Designing a minibinder against a plasmid stabilization protein

The target, a plasmid stabilization protein from Alphaproteobacteria, poses a problem of mixed chemistry. Its site spans helices and strands, with hydrophobic side chains lying among charged ones, most of them basic. A binder has to cover nonpolar surface while compensating any polar groups that it cuts off from water.

Target sequence: MKIVFLEATTRDILWFRYYYRSVFPEGSAKAAAHLKGIQRTLAANPYAGHKSEACENVRELSITRTPFTLIYRVAPTRIEVLRLWDTRQGNGF

Starting binder, 65 residues: NPPPMTLAQARQKIKNIKEDAAFTVEIFEDYDGDDPEQIAIIKKVRAQARLDIVQVRADYIRENQ

Backbone model:
Amino acid sequence: MKIVFLEATTRDILWFRYYYRSVFPEGSAKAAAHLKGIQRTLAANPYAGHKSEACENVRELSITRTPFTLIYRVAPTRIEVLRLWDTRQGNGF
Amino acid sequence: NPPPMTLAQARQKIKNIKEDAAFTVEIFEDYDGDDPEQIAIIKKVRAQARLDIVQVRADYIRENQ
């Protein structure tokens, strides 16, 4: 199934990059690899994430060993990534 | 007042902008490189990076006049 990152995620990706450049640089190599690997996981298994308690038809998949979560939905023909959410920013997106 | 941005700092900021844009483009391209909607977003990411680089250069010049 095709995955698209929606335009709003471009700023989330910039925060992800800043976090691993400036806040926790020791984790940067593994985090980038895990983010790229999770796109392949979702393509093979669109329902790998759990249902969001905040929004109907939205799913959440944590990126292993990071504070980040992919917020996404399964649309009829594609997976749409809505946010790359830093869980330390509080609840909601 | 903080000290003005050095040339080394300006170069590092520009390097970071370029690397972040490349990373973002790679994320968007790992799915379907021919989707017109995704191509348009990639173009916006690259355009914004170019604007951000111009801003770093302008800040450097202003701080060192």

All structures and effects on binding described here come from computation, and none has been measured. Each design is made by mutating the best design so far, which at first is the starting binder.

1. What happens when I41K puts a long, positively charged side chain in the binder's second helix? Result: The predicted effect is neutral. Isoleucine rests against target E7, and lysine keeps that contact while adding a hydrogen bond to the backbone of target F5. Binder Y31 also settles against target Q39 and A43. These additions bring no net benefit, so isoleucine stays.

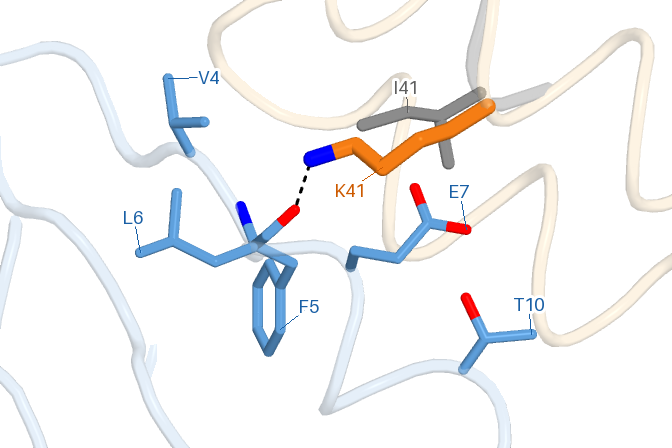
I41K near target F5 and E7, with the old side chain in gray, the new one in orange and target residues in blue. Throughout, dashed lines are the polar contacts of just the one model drawn; the text counts only contacts that most of the models share.

2. How does D20S, a change from aspartate to a small neutral residue in the first helix, affect the design? Result: The modelled interaction gets much weaker. Aspartate forms salt bridges with target R17 and R21, whereas serine offers only a hydrogen bond to R17. Binder E19 picks up a salt bridge to that arginine, but apparently cannot stand in for a negative charge at position 20.

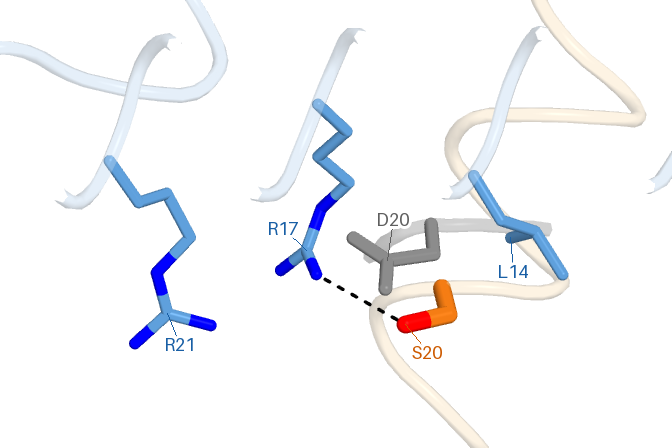
D20S beside target L14, R17 and R21.

3. What follows from combining D20I with Y31Q, in the loop between the binder's helices? Result: This design comes out far behind in the prediction. It has no reliable placement on the target, so its contacts are unknown. Isoleucine cannot form the aspartate's salt bridges, while the original Y31 only grazes target I3 and V4. The lost charge is a plausible cause, although the two mutations are not tested separately.

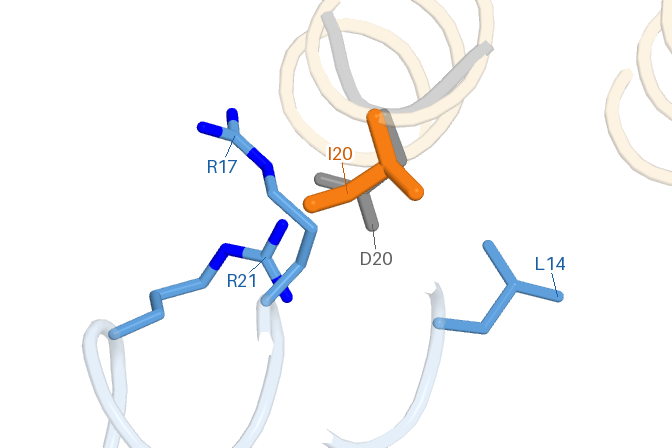
D20I laid onto the earlier design's pose, with target L14, R17 and R21.

4. Does D20N, which exchanges the acid for an amide of similar shape, change the prediction? Result: It is predicted to diminish binding. Asparagine touches target L14 and hydrogen bonds to target R17, but the salt bridges from this position disappear, as does the one between binder E26 and target K36. Since size hardly changes, charge is probably what matters.

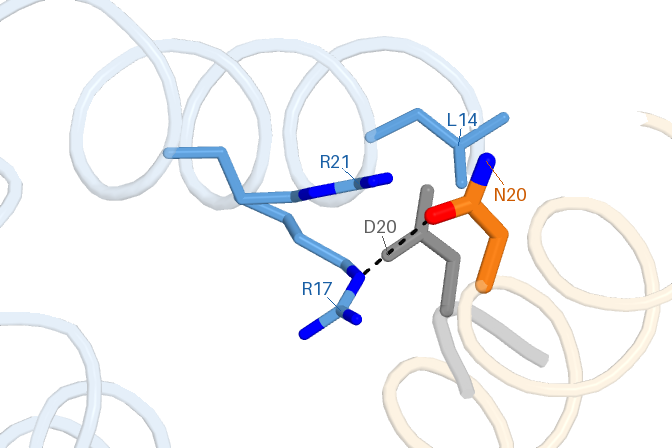
D20N among target L14, R17 and R21.

5. What is the effect of F28P, near the end of the first helix? Result: The predicted effect is strongly negative. Phenylalanine lies against target F5 and T10, and the proline variant yields no dependable model of the complex. Proline removes the aromatic surface and lacks the backbone NH used in helical hydrogen bonding, and either loss could contribute.

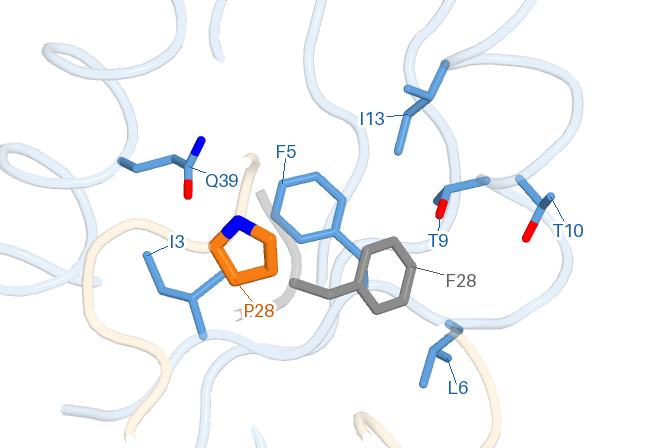
F28P with nearby target residues, including F5, T10 and I13.

6. How does the design fare with Q38Y, which brings an aromatic ring to the second helix? Result: It falls far behind in the prediction. Like glutamine, tyrosine contacts target V4 and hydrogen bonds to the backbone of target F5. The contacts therefore do not explain the drop, though the ring may be too bulky to sit comfortably beside this strand.

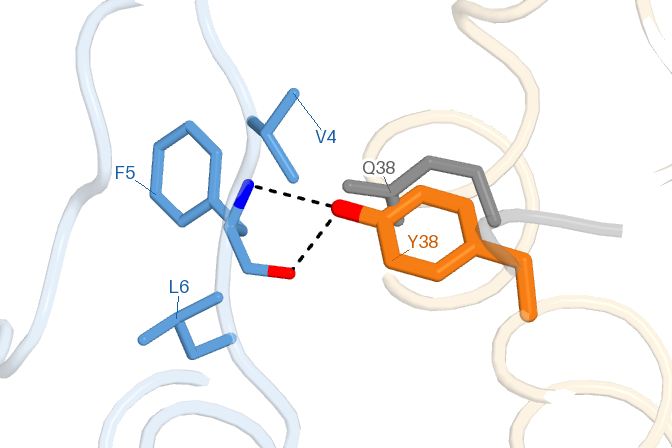
Q38Y alongside target V4, F5 and L6.

7. What does I27Y, an aliphatic-to-aromatic change in the first helix, do? Result: It is predicted to diminish binding sharply. Tyrosine meets the same hydrophobic partners as isoleucine, target F5, I13 and L35, but binder F23 loses touch with target L35. The larger ring may crowd its neighbor, and its hydroxyl may be poorly suited to nonpolar surroundings.

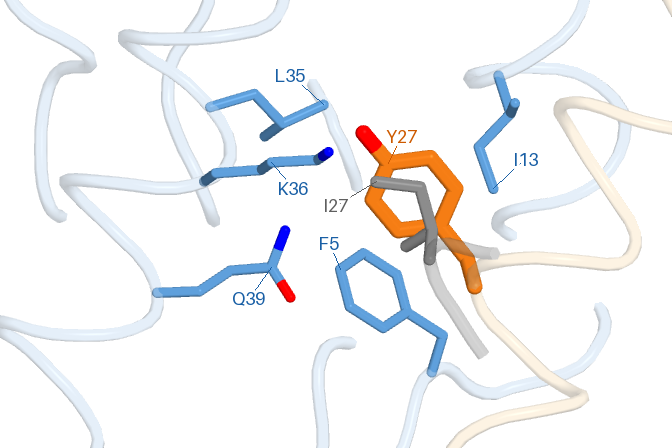
I27Y facing target F5, I13 and L35.

8. What if D20Q places a longer amide in the first helix? Result: The modelled interaction becomes far weaker. Glutamine lies along target L14 and R17 and hydrogen bonds to the latter, but cannot reproduce the aspartate's salt bridges. Binder F23 also loses contact with target F16 and L35. Extra reach seems to be no substitute for charge.

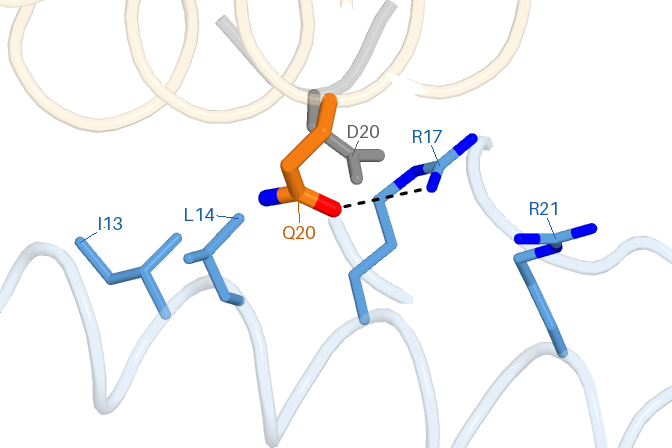
D20Q next to target I13, L14, R17 and R21.

9. How does F23L, which trades one hydrophobic residue for another in the first helix, turn out? Result: The predicted effect is large and negative. Phenylalanine nestles among target I13, F16, R17, A32 and L35, while the leucine variant cannot be placed with confidence. Hydrophobicity alone appears insufficient, perhaps because it takes a broad, flat ring to fill this space.

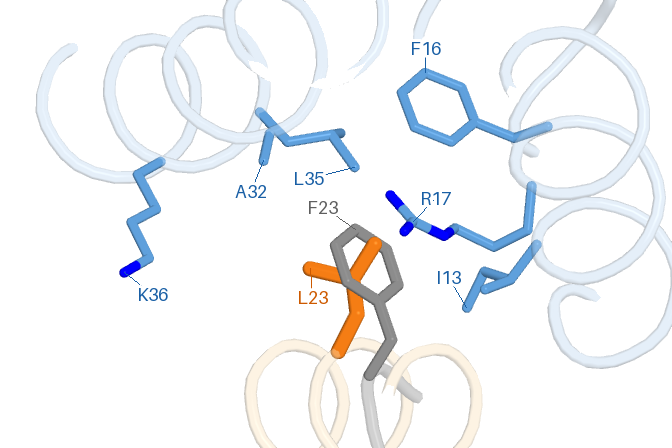
F23L surrounded by target I13, F16, R17, A32 and L35.

10. What comes of K44T, which shortens a side chain in the second helix and removes its charge? Result: Predicted binding is essentially unchanged, and the mutation is not kept. Lysine forms a salt bridge with target E7, whereas threonine makes no lasting contact. That bridge may be worth little, as is common for ion pairs exposed to water.

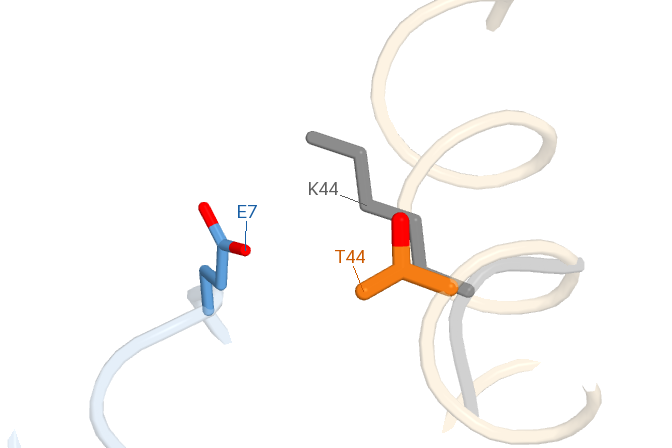
K44T opposite target E7.

11. How does K44H, with an imidazole ring at the same position, compare? Result: It comes out level with the best design so far in the prediction. Histidine also gives up the bridge to target E7 without finding a steady partner. Lysine stays, but its contact looks dispensable.

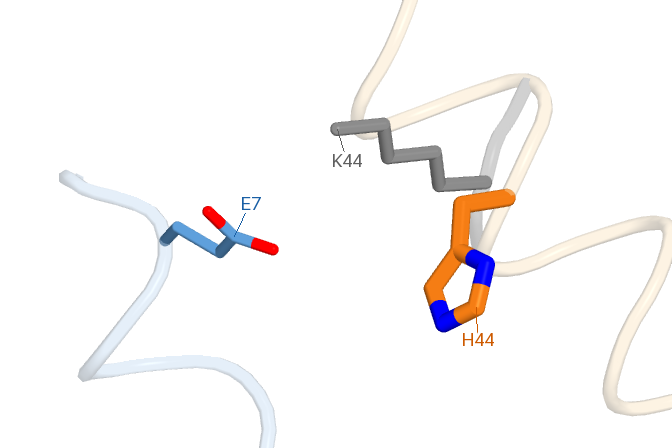
K44H shown with target E7.

12. What happens when I41N puts a short amide in the second helix? Result: The modelled interaction gets stronger, and I41N is carried forward. Contact with target E7 gives way to a hydrogen bond to the backbone of target F5. Binder Y31 gains contacts with target Q39, R40 and A43, while binder I27 and F28 lose theirs with target I13 and T10, respectively. Lysine reaches the same backbone without benefit, so the bond alone is no explanation. The compact, neutral asparagine may form it at a lower cost in flexibility and lost hydration.

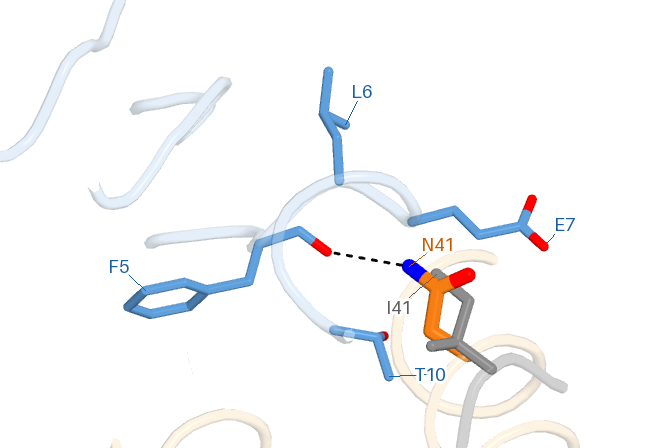
I41N near target F5, L6, E7 and T10.

13. What is the outcome of N41F, which replaces that amide with an aromatic ring? Result: It is predicted to diminish binding greatly. No trustworthy bound arrangement emerges. The phenylalanine side chain cannot make asparagine's hydrogen bond to the backbone of target F5, and because isoleucine is tolerated without that bond, the ring's bulk is a likely further problem.

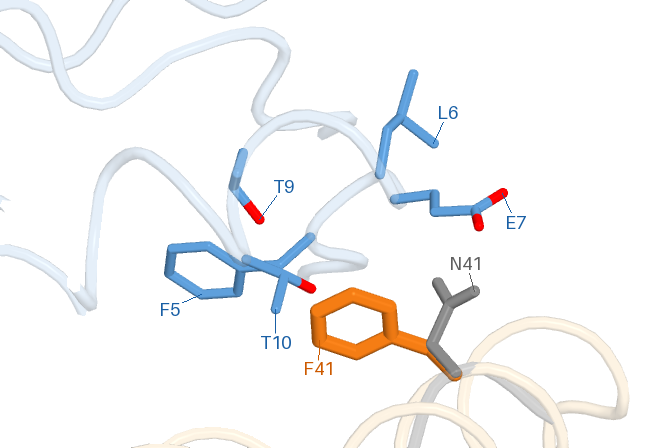
N41F laid onto the earlier design's pose, near target F5, E7 and T10.

14. Does I27L, a swap between isomers in the first helix, make a difference? Result: It is predicted to boost binding, and it joins I41N in the best design so far. Leucine preserves the contacts with target F5, L35 and Q39, along with a hydrogen bond from its own backbone to Q39, and restores the contact with target I13. Elsewhere, binder Y31 forms a backbone-to-backbone hydrogen bond with target I3, and binder D30 pairs with target K36. Moving the side chain's branch point outward may improve the fit without adding volume.

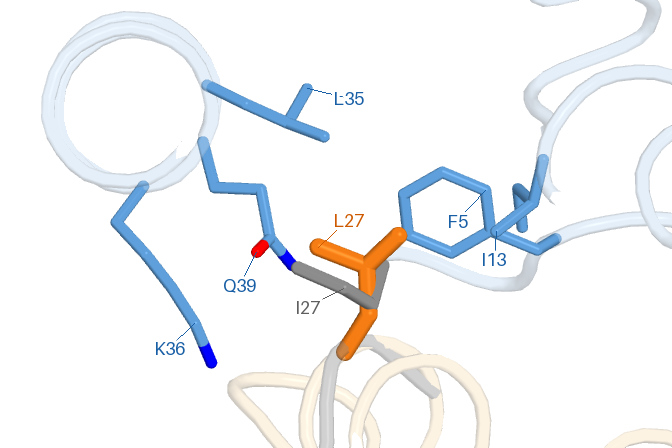
I27L among target F5, I13, L35 and Q39.

15. What do D32G in the loop and E37D in the second helix do together? Result: The design comes out ahead in the prediction, and both mutations are kept. Binder position 32 only brushes the target before and after, and the shorter acid at 37 retains the salt bridge to target R78. Binder D35 gains packing and a salt bridge with target K2, while the bridge from binder D30 to target K36 is lost. The loop may settle more favorably, but neither mutation can be credited alone.

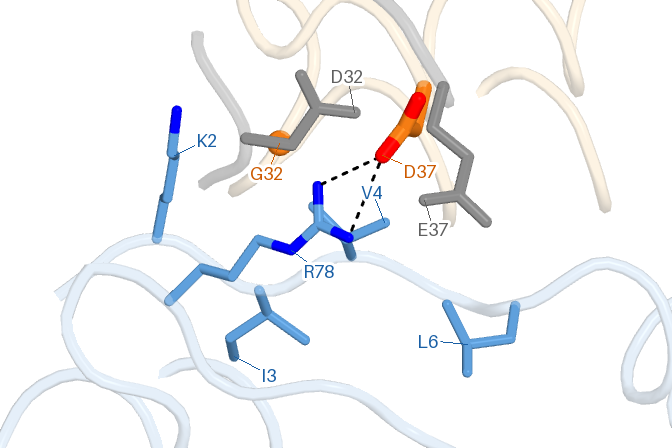
E37D and D32G with target K2, I3, V4 and R78.

16. How does the design respond to F23Q, a polar replacement in the first helix? Result: The modelled interaction gets much weaker. Phenylalanine's packing against target I13, F16, R17, A32, L35 and K36 is exchanged for a hydrogen bond to R17. Binder D20 also loses its salbridge partner R17, and binder L27 loses contact with target I13, suggesting that the ring helps seat its neighbors.

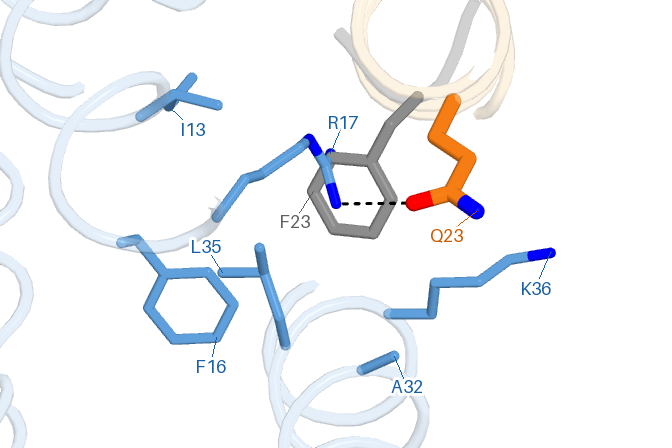
F23Q amid target I13, F16, R17, A32, L35 and K36.

17. What changes when G32Y adds a large side chain to the binder's loop? Result: The predicted effect is negligible, and glycine stays. Glycine skims target I3, and tyrosine makes only glancing contact with target K2 and I3. The position seems too peripheral for the ring to matter.

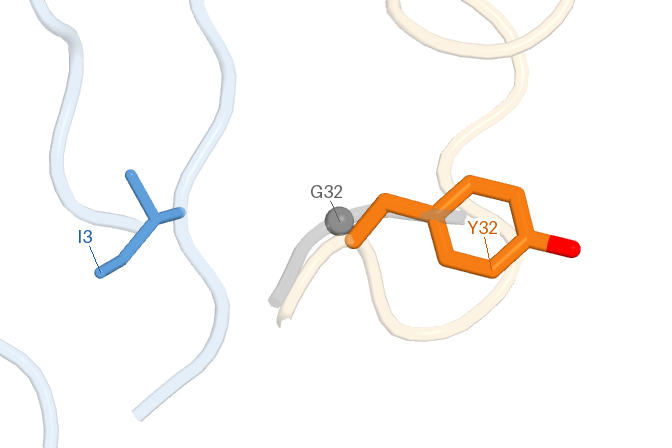
G32Y beside target I3.

18. What about G32A, which adds just a methyl group there? Result: The modelled interaction is about as strong as before, so glycine again stays. Alanine scarcely reaches target K2 and I3, and a new contact between binder Q38 and target F5 brings no clear gain. Since alanine and tyrosine both serve, the benefit in design 15 probably does not depend on glycine's special flexibility.

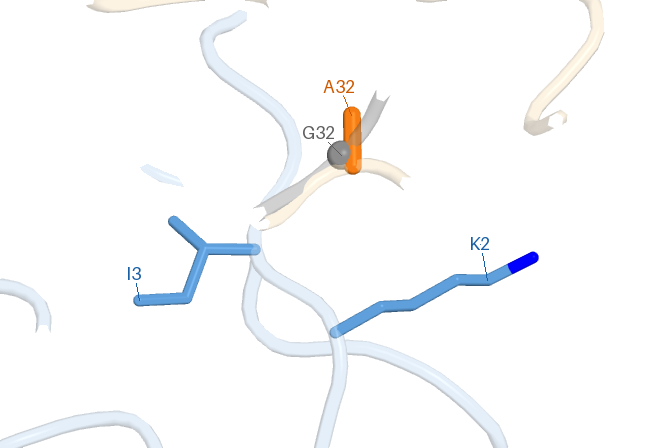
G32A next to target K2 and I3.

19. What is the effect of pairing F23S in the first helix with Q38V in the second? Result: The pair comes out far behind in the prediction. Serine replaces the ring's extensive packing with a hydrogen bond to target R17, and binder D20 loses its salt bridge to that arginine. Valine still touches target V4 but lacks glutamine's hydrogen bond to the backbone of target F5. Both mutations could hurt, and their shares cannot be separated.

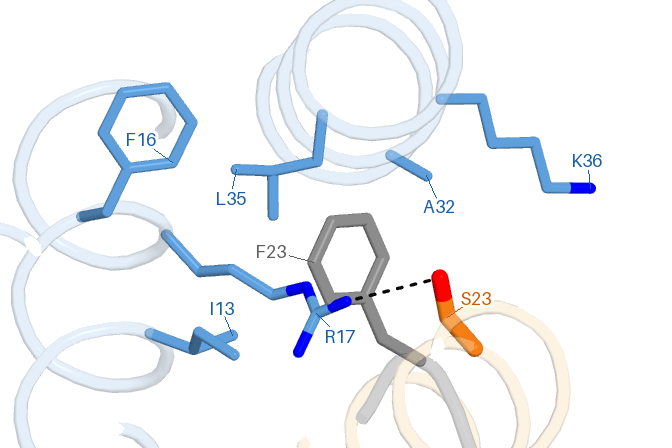
F23S with target I13, F16, R17, A32, L35 and K36.

The best design overall is design 15, which carries I27L, D32G, E37D and I41N. It comes out far ahead of the starting binder in the prediction, and its interface is modelled with confidence.

Final binder sequence: NPPPMTLAQARQKIKNIKEDAAFTVELFEDYGGDDPDQIANIKKVRAQARLDIVQVRADYIRENQ

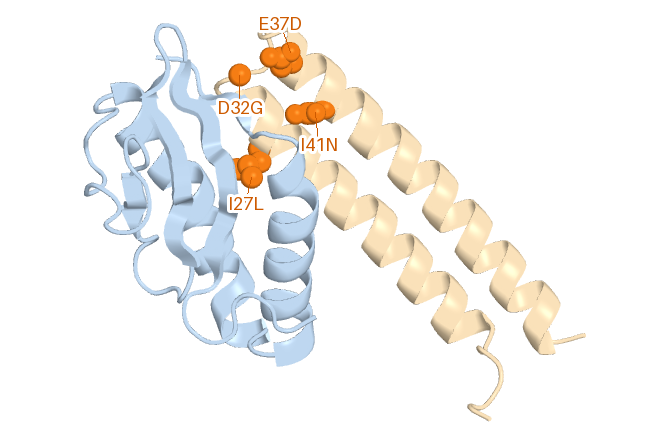
The whole final complex, with the target in pale blue, the binder in pale orange and the side chains that differ from the start as orange spheres.

Against this target, the predictions favor a first helix that combines a closely fitted hydrophobic face with a well-placed acid. Binder position 23 calls for phenylalanine against the target's helical surface, position 27 does best with leucine among target F5, I13 and L35, and binder F28 extends that face. Position 20 favors aspartate, which pairs with target R17 and R21.

In the second helix, the predictions favor amides, with binder Q38 and N41 both hydrogen bonding to the backbone of target F5. Nearby, the binder's acidic D35 and D37 meet the basic patch formed by target K2 and R78, and binder Y31 links target I3 with Q39, R40 and A43, although the individual worth of these contacts is untested. Binder positions 32 and 44 tolerate varied side chains.

The predictions argue against neutralizing binder position 20, giving up the ring at 23, placing proline at 28, or introducing bulky aromatics at 27, 38 or 41.